# Fitting a nanobody to a bacterial RNA-binding protein

The target is an RNA-binding protein from Desulfuromonadaceae, or possibly one domain of it. The binding site spans two helices and the neighbouring strands and loops.

Target sequence: MLVDFYVGNIAFETTEEELQKLFEVAGKVRSIHMITDHQTGQFKGCAYVKMADVKVREVVDTLDGALLGPRKIEVSEARPQKPGPPARPGSGKKPNRPGKRRL

Starting nanobody: QVQLQESGGGLVQAGGSLRLSCAASGYGSGRIYMGWYRQAPGKEREFVAAIWVGVITMYADSVKGRFTISRDNAKNTVYLQMNSLKPEDTAVYYCAATRLKRGSHEYWGQGTQVTVSS

In silico complex, binder last:
Amino acid sequence: MLVDFYVGNIAFETTEEELQKLFEVAGKVRSIHMITDHQTGQFKGCAYVKMADVKVREVVDTLDGALLGPRKIEVSEARPQKPGPPARPGSGKKPNRPGKRRL
Amino acid sequence: QVQLQESGGGLVQAGGSLRLSCAASGYGSGRIYMGWYRQAPGKEREFVAAIWVGVITMYADSVKGRFTISRDNAKNTVYLQMNSLKPEDTAVYYCAATRLKRGSHEYWGQGTQVTVSS
Repeated sequence: MLVDFYVGNIAFETTEEELQKLFEVAGKVRSIHMITDHQTGQFKGCAYVKMADVKVREVVDTLDGALLGPRKIEVSEARPQKPGPPARPGSGKKPNRPGKRRL
Repeated sequence: QVQLQESGGGLVQAGGSLRLSCAASGYGSGRIYMGWYRQAPGKEREFVAAIWVGVITMYADSVKGRFTISRDNAKNTVYLQMNSLKPEDTAVYYCAATRLKRGSHEYWGQGTQVTVSS
């Protein structure tokens, strides 16, 4: 079973290899997509990490808030694959609004 | 309880070398991040180098090719070899450590002064 993770707050000097090695602490990494600016090719400080046969809670418990260089990275499940509303914070700081009737 | 003690700082002329050590106690087994940070007077603390699980390394751009981080697991000690030192490397150097677990406490040493004279 494949699970995608969103990883934010990554220092710009971080390489794909460094990020892969970090995530390998928590399980098998299938792929990493470092998000770059289309015009400059510059890394934007966020990535998607695809992992195989992992439990979401175990990965998040291990890696969310971990120091990677100068920054504590943010790790969450990129998209829940079950029927229901996505509950995770998205990029752009979509907060947990008090008025949501689910949750 | 984790405790970190830095050593190896001092005064060196530009172009010279120093090796910093960070001795750690109170770890146990586990996956640990350890890193070096520095703070010059009037500046924010900045990242220098880090090592994960003894083999995975990361460096700030300003020190790549000049500094090398390594770990001796038998001595539970992390080293920062600093070569080709420049006056802008002058700072208090701090060792930091944390376990790879959400919510883990960050441990910091007291710092060691590195002064590079021109």

Residues are numbered sequentially along each chain, not by an antibody scheme. Every structure and binding outcome here is computed rather than measured. Each design makes one replacement in the current lead, initially the starting nanobody.

## CDR2 beside the target's helix

The binder's Met58 lies against the target's Thr14, Glu18, Leu68 and Gly69. Would Met58Phe improve predicted binding? No, it is a setback. The variant finds no reliable pose, perhaps because a rigid ring cannot follow this surface as flexible methionine does.

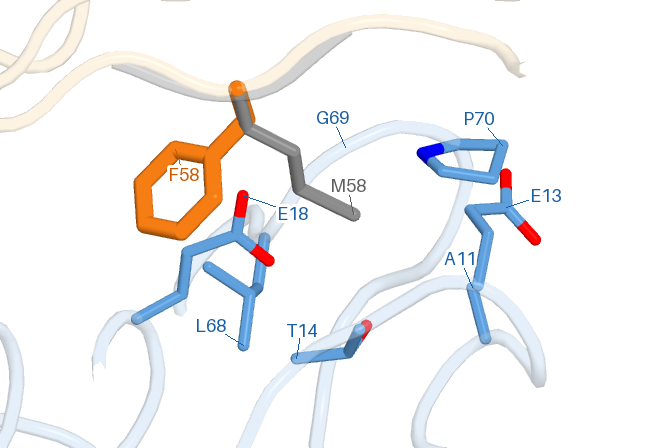
Met58Phe laid onto the earlier pose near the target's Thr14, Glu18, Leu68 and Gly69, with the old side chain gray, the new one orange and target residues blue. Throughout, dashed lines are the polar contacts of just the one model drawn; the text counts only contacts that most of the models share.

The binder's Val53 only grazes the target's Val25. Would Val53Leu loosen the modelled grip? Yes, it would. Again no dependable pose emerges, and so faint an original contact does little to explain why.

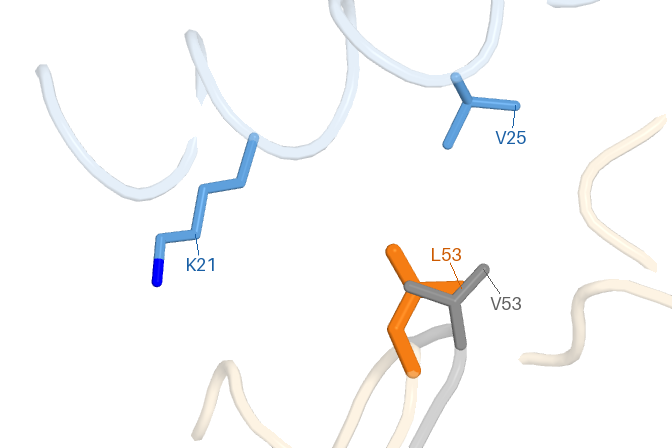
Val53Leu beside the target's Lys21 and Val25.

## CDR3 and CDR1

Gly103, in CDR3, has no lasting contact with the target. Might Gly103Pro be expected to bind more poorly? No, binding should be similar. Proline brushes the target's Asp61. The binder's Arg102 gives up its bonds to Asp61 and Asp64 for a salt bridge with Glu58, while its Ser104 bonds to the backbone of Thr62, so losses and gains may cancel.

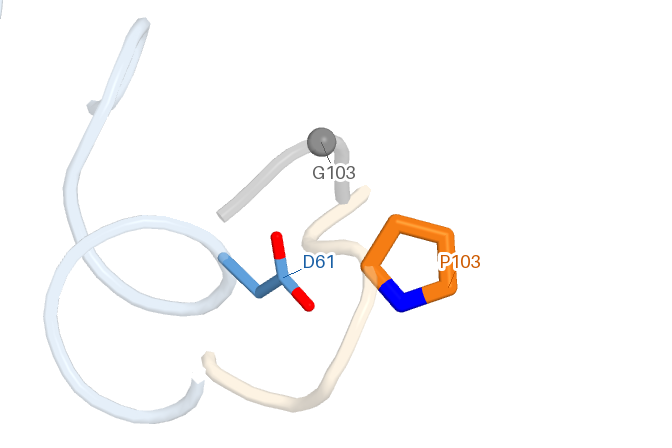
Gly103Pro near the target's Asp61, with the old binder laid onto the new pose.

Arg31, in CDR1, rests against the target's Val25. Would passing over Arg31Leu mean missing a better binder? No, it is predicted to bind about the same. Leucine makes no consistent contact, and Arg102 loses its bonds to the target. New contacts from the binder's Ile32 to Val25 and Leu100 to Ala66 may compensate. The starting nanobody remains the current lead.

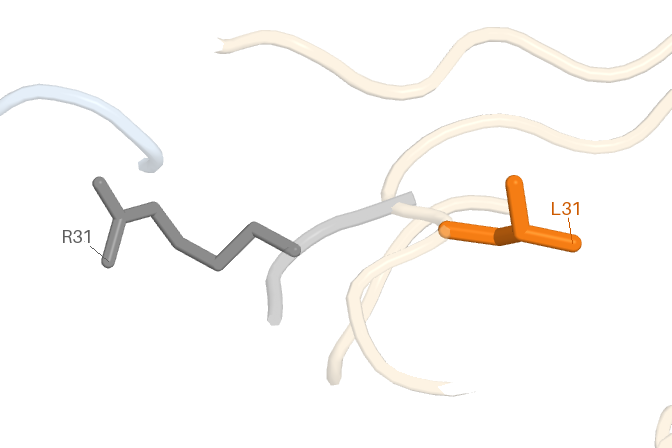
Arg31Leu, with the old binder laid onto the new pose and no target residue close enough to draw.

Thr98, in CDR3, just reaches the target's Leu67. Imagine a version differing only by Thr98Gln: how would its affinity compare? It is predicted to be far higher, and this becomes the current lead. Glutamine hydrogen-bonds to the target's backbone at Gly65 and Leu67 and lies against Ala66 and Leu67. Its longer side chain probably lets the amide, both a donor and an acceptor, reach a strand that threonine could hardly touch.

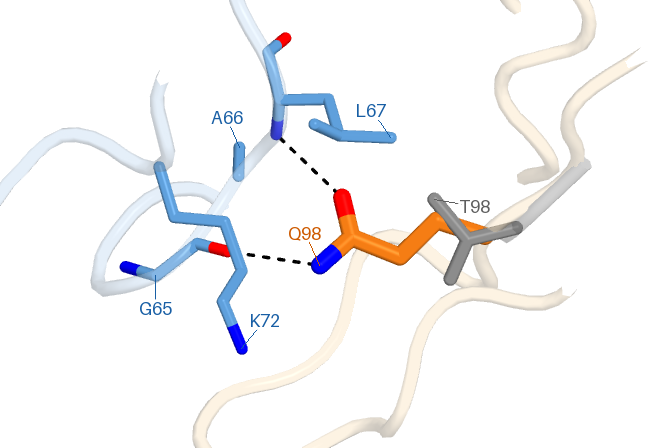
Thr98Gln beside the target's Gly65, Ala66, Leu67 and Lys72.

In this lead, Gly103 skims the target's Asp64. Would switching to Gly103Leu improve the modelled binding? No, it sets it back. Leucine only brushes Asp61, and hydrogen bonds from the binder's Arg31 to Thr62 and Thr57 to Lys21 disappear. The added bulk may unsettle the fit while offering little contact of its own.

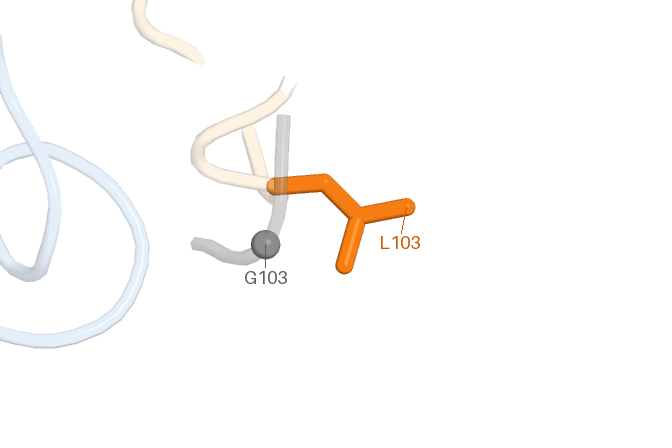
Gly103Leu, with no target residue close enough to draw.

## Across the binding face

Trp52, in CDR2, covers the target's Leu22, Val25 and Leu68. Would Trp52Val cost the binder some grip? No, its predicted grip tightens, making this the current lead. Valine itself has no stable contact, but the pose shifts: the binder's Tyr33 bonds to the backbone of Gly69, Phe47 meets Pro70, and Arg31 returns to Val25. Despite its hydrophobic contacts, the large ring may have kept the binder from a better seating.

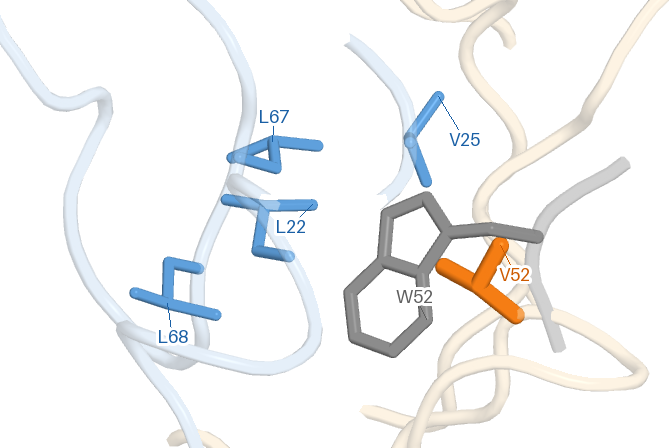
Trp52Val facing the target's Leu22, Val25, Leu67 and Leu68.

With Arg31 back against the target's Val25, might Arg31Ile bind more poorly? Yes, poorer binding is expected. Like leucine earlier, isoleucine leaves Val25 to the neighbouring Ile32. This time the pose shifts, and the binder's Gln98 and Lys101 lose hydrogen bonds to the backbone at Gly65 and Thr62. Those losses may explain the cost, which the leucine design, built on a different lead, did not show.

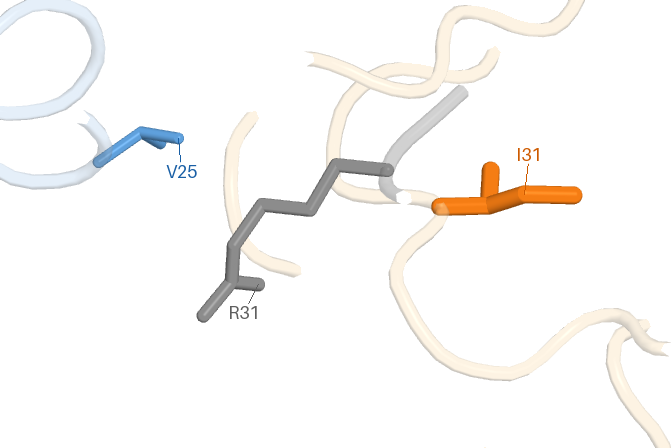
Arg31Ile near the target's Val25.

Glu106, in CDR3, forms a salt bridge with the target's Lys72. Would skipping Glu106Thr mean overlooking a stronger binder? No, its predicted binding is about level. Threonine hydrogen-bonds to Lys72 as the pose shifts and other contacts are exchanged, suggesting that a neutral polar partner can serve here.

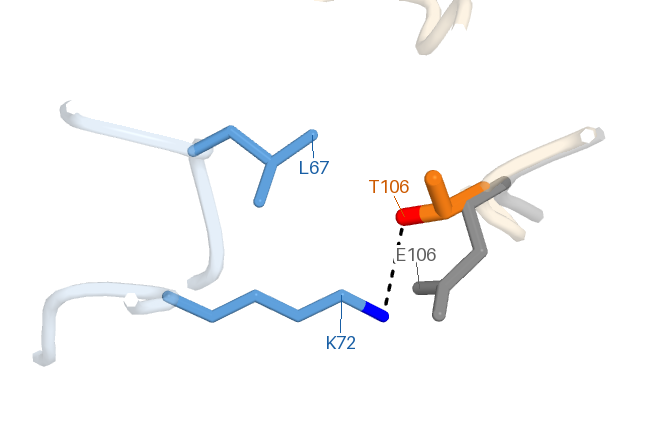
Glu106Thr beside the target's Leu67 and Lys72.

## The middle of CDR3

Gly103 still lightly touches the target's Asp64. Picture the current lead with Gly103Val: where would its affinity stand? It is predicted to be far lower. Valine only grazes Asp61, and hydrogen bonds from the binder's Tyr33 to Gly69 and Lys101 to Thr62 are lost. Since proline was tolerated in the starting nanobody, the problem may be bulky branched side chains rather than a strict need for glycine.

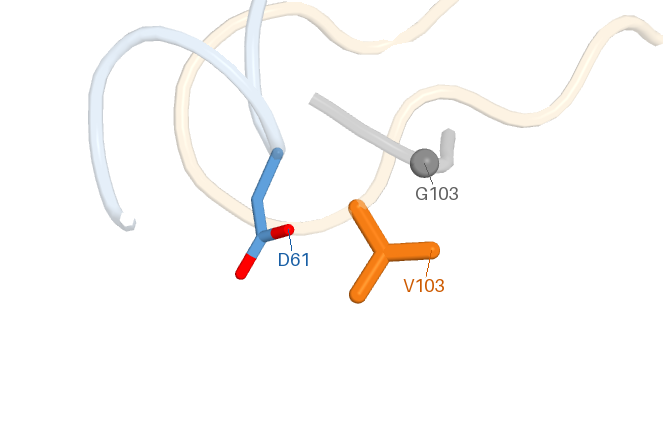
Gly103Val near the target's Asp61, with the old binder laid onto the new pose.

The binder's Arg102 lies along the target's Val60, Asp61 and Asp64, with a backbone hydrogen bond to Asp61 and a salt bridge to Asp64. Would Arg102Tyr be an improvement? No, it is a large predicted setback. Tyrosine keeps only a faint touch on Asp61, and the adjacent Lys101 loses its bond to Thr62. An uncharged ring seems a poor match for this acidic patch.

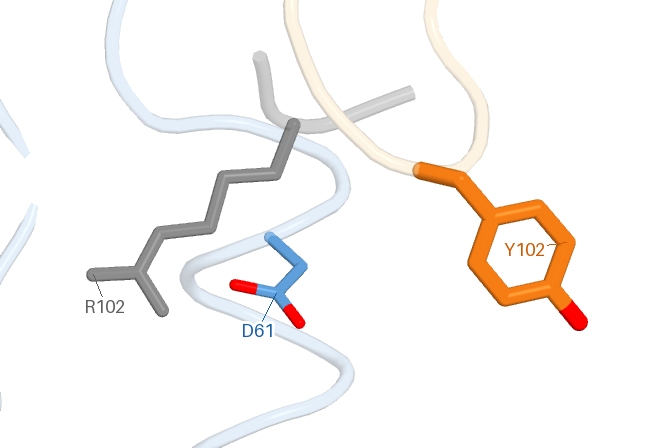
Arg102Tyr near the target's Asp61, with the old binder laid onto the new pose.

The binder's Leu100 sits against the target's Val25. Would Leu100Phe weaken the hold? No, the computed grip stays about the same. The ring reaches Leu22, Val25, Thr62 and Leu63, but the pose shifts and Gln98 and Lys101 each lose a hydrogen bond to the target's backbone. Wider hydrophobic contact apparently just offsets those losses.

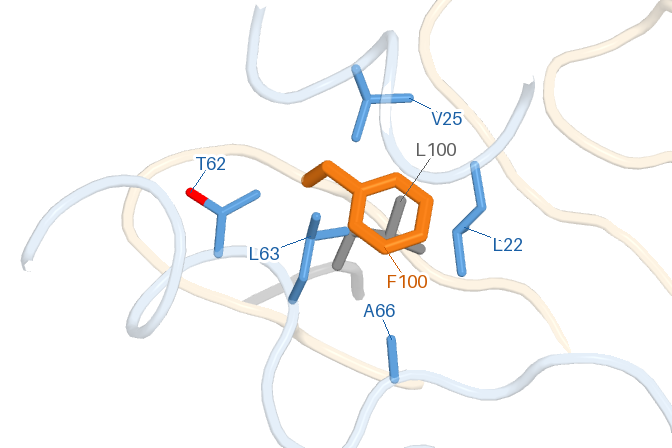
Leu100Phe among the target's Leu22, Val25, Thr62, Leu63 and Ala66.

Return to Arg102 and its bonds to the target's Asp61 and Asp64. Should Arg102Gln be expected to bind less well? Yes, and by a wide margin. Glutamine is polar and flexible, yet holds no lasting contact. Together with the tyrosine result, this suggests that arginine's charge and reach both matter.

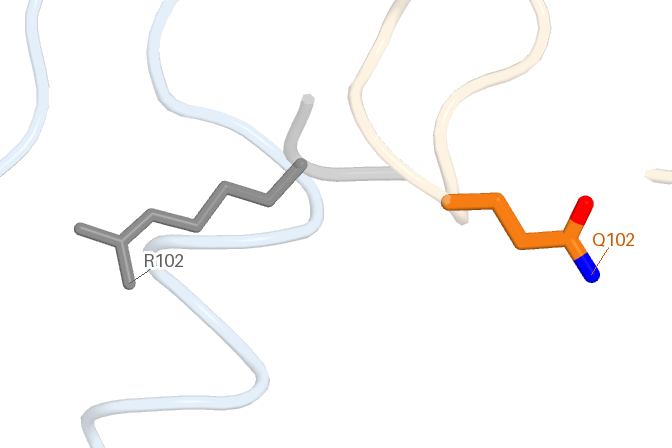
Arg102Gln, with the old binder laid onto the new pose and no target residue close enough to draw.

## CDR2 and the base of CDR3

Ile56, in CDR2, contacts the target's Glu18 and Lys21. Would leaving out Ile56Phe forfeit a better binder? No, predicted binding is much the same. The ring lies against Lys21 and Leu22, trading one neighbour on the helix for another with no evident benefit.

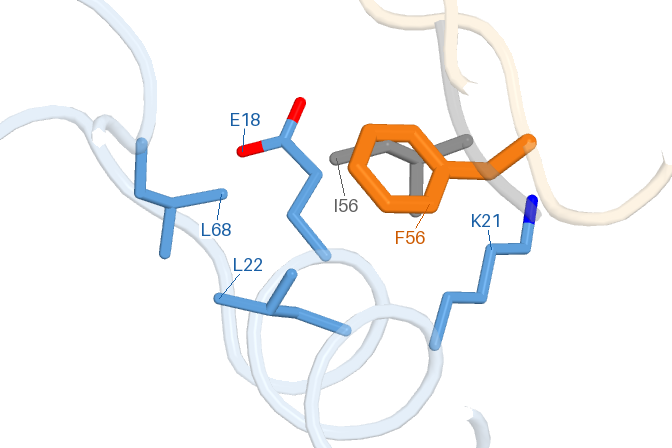
Ile56Phe beside the target's Glu18, Lys21, Leu22 and Leu68.

Starting again from Ile56 against the target's Glu18 and Lys21, how would a version with Ile56Leu compare? Its predicted affinity is higher, and it becomes the current lead. Leucine meets Lys21 and Leu22 just as phenylalanine did, so the contacts alone do not explain the gain. Its smaller, more flexible side chain may simply fit more comfortably.

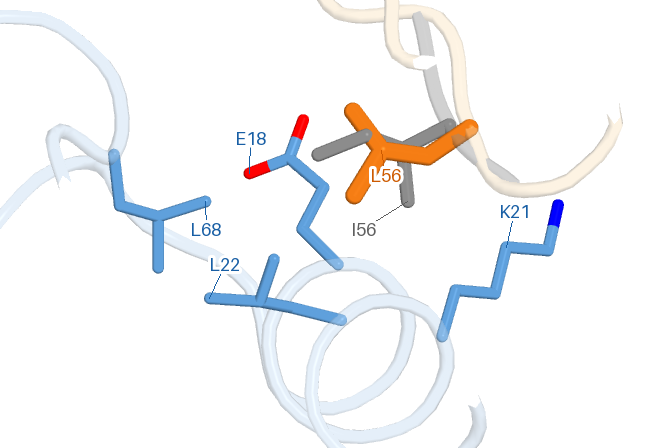
Ile56Leu beside the target's Glu18, Lys21, Leu22 and Leu68.

The binder's Gln98 lies against the target's Ala66 and Leu67 and bonds to the backbone at Gly65 and Leu67. Would Gln98Glu improve on the current lead? No, predicted binding falls. The bond to Leu67 survives but the one to Gly65 goes, as do the backbone bonds made by the binder's Lys101 and Arg102. Glutamate has glutamine's reach but probably cannot donate a hydrogen bond to a backbone carbonyl.

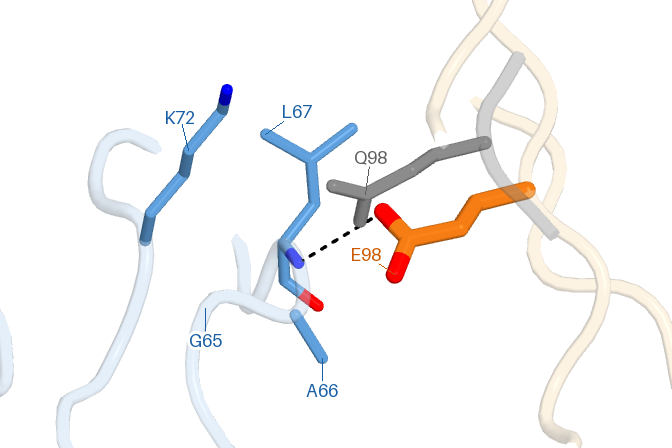
Gln98Glu beside the target's Gly65, Ala66, Leu67 and Lys72.

## What this target wants

The best design carries Trp52Val + Ile56Leu + Thr98Gln and is predicted to bind far better than the start, with a confidently modelled interface.

Final nanobody: QVQLQESGGGLVQAGGSLRLSCAASGYGSGRIYMGWYRQAPGKEREFVAAIVVGVLTMYADSVKGRFTISRDNAKNTVYLQMNSLKPEDTAVYYCAAQRLKRGSHEYWGQGTQVTVSS

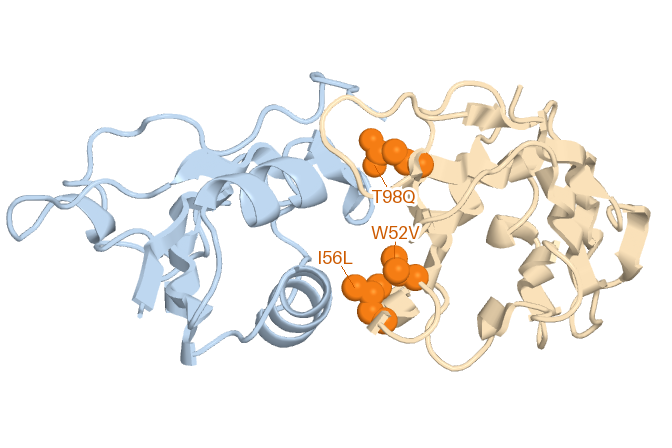
The final complex, with the target pale blue, the binder pale orange and the side chains changed by Trp52Val + Ile56Leu + Thr98Gln as orange spheres.

The predictions favor two polar anchors in CDR3: a neutral amide at binder position 98 for the target's backbone at Gly65 and Leu67, and arginine at 102 for Asp61 and Asp64. Position 106 accepts either glutamate or threonine opposite the target's Lys72.

Along the helix bearing the target's Glu18, Lys21, Leu22 and Val25, they favor moderately sized hydrophobic residues in the binder: valine at 52 and 53, leucine at 56 and methionine at 58, with leucine or phenylalanine at 100. The binder's Tyr33, Tyr37 and Phe47, never varied here, cover the target's stretch from Leu67 to Pro70.

The predictions argue against an acid at binder position 98, tyrosine or glutamine at 102, leucine or valine at 103, phenylalanine at 58, leucine at 53 and isoleucine at 31. Extra bulk alone brings no predicted gain, and a replacement is best judged by what it does to the whole interface, especially the hydrogen bonds to the target's backbone.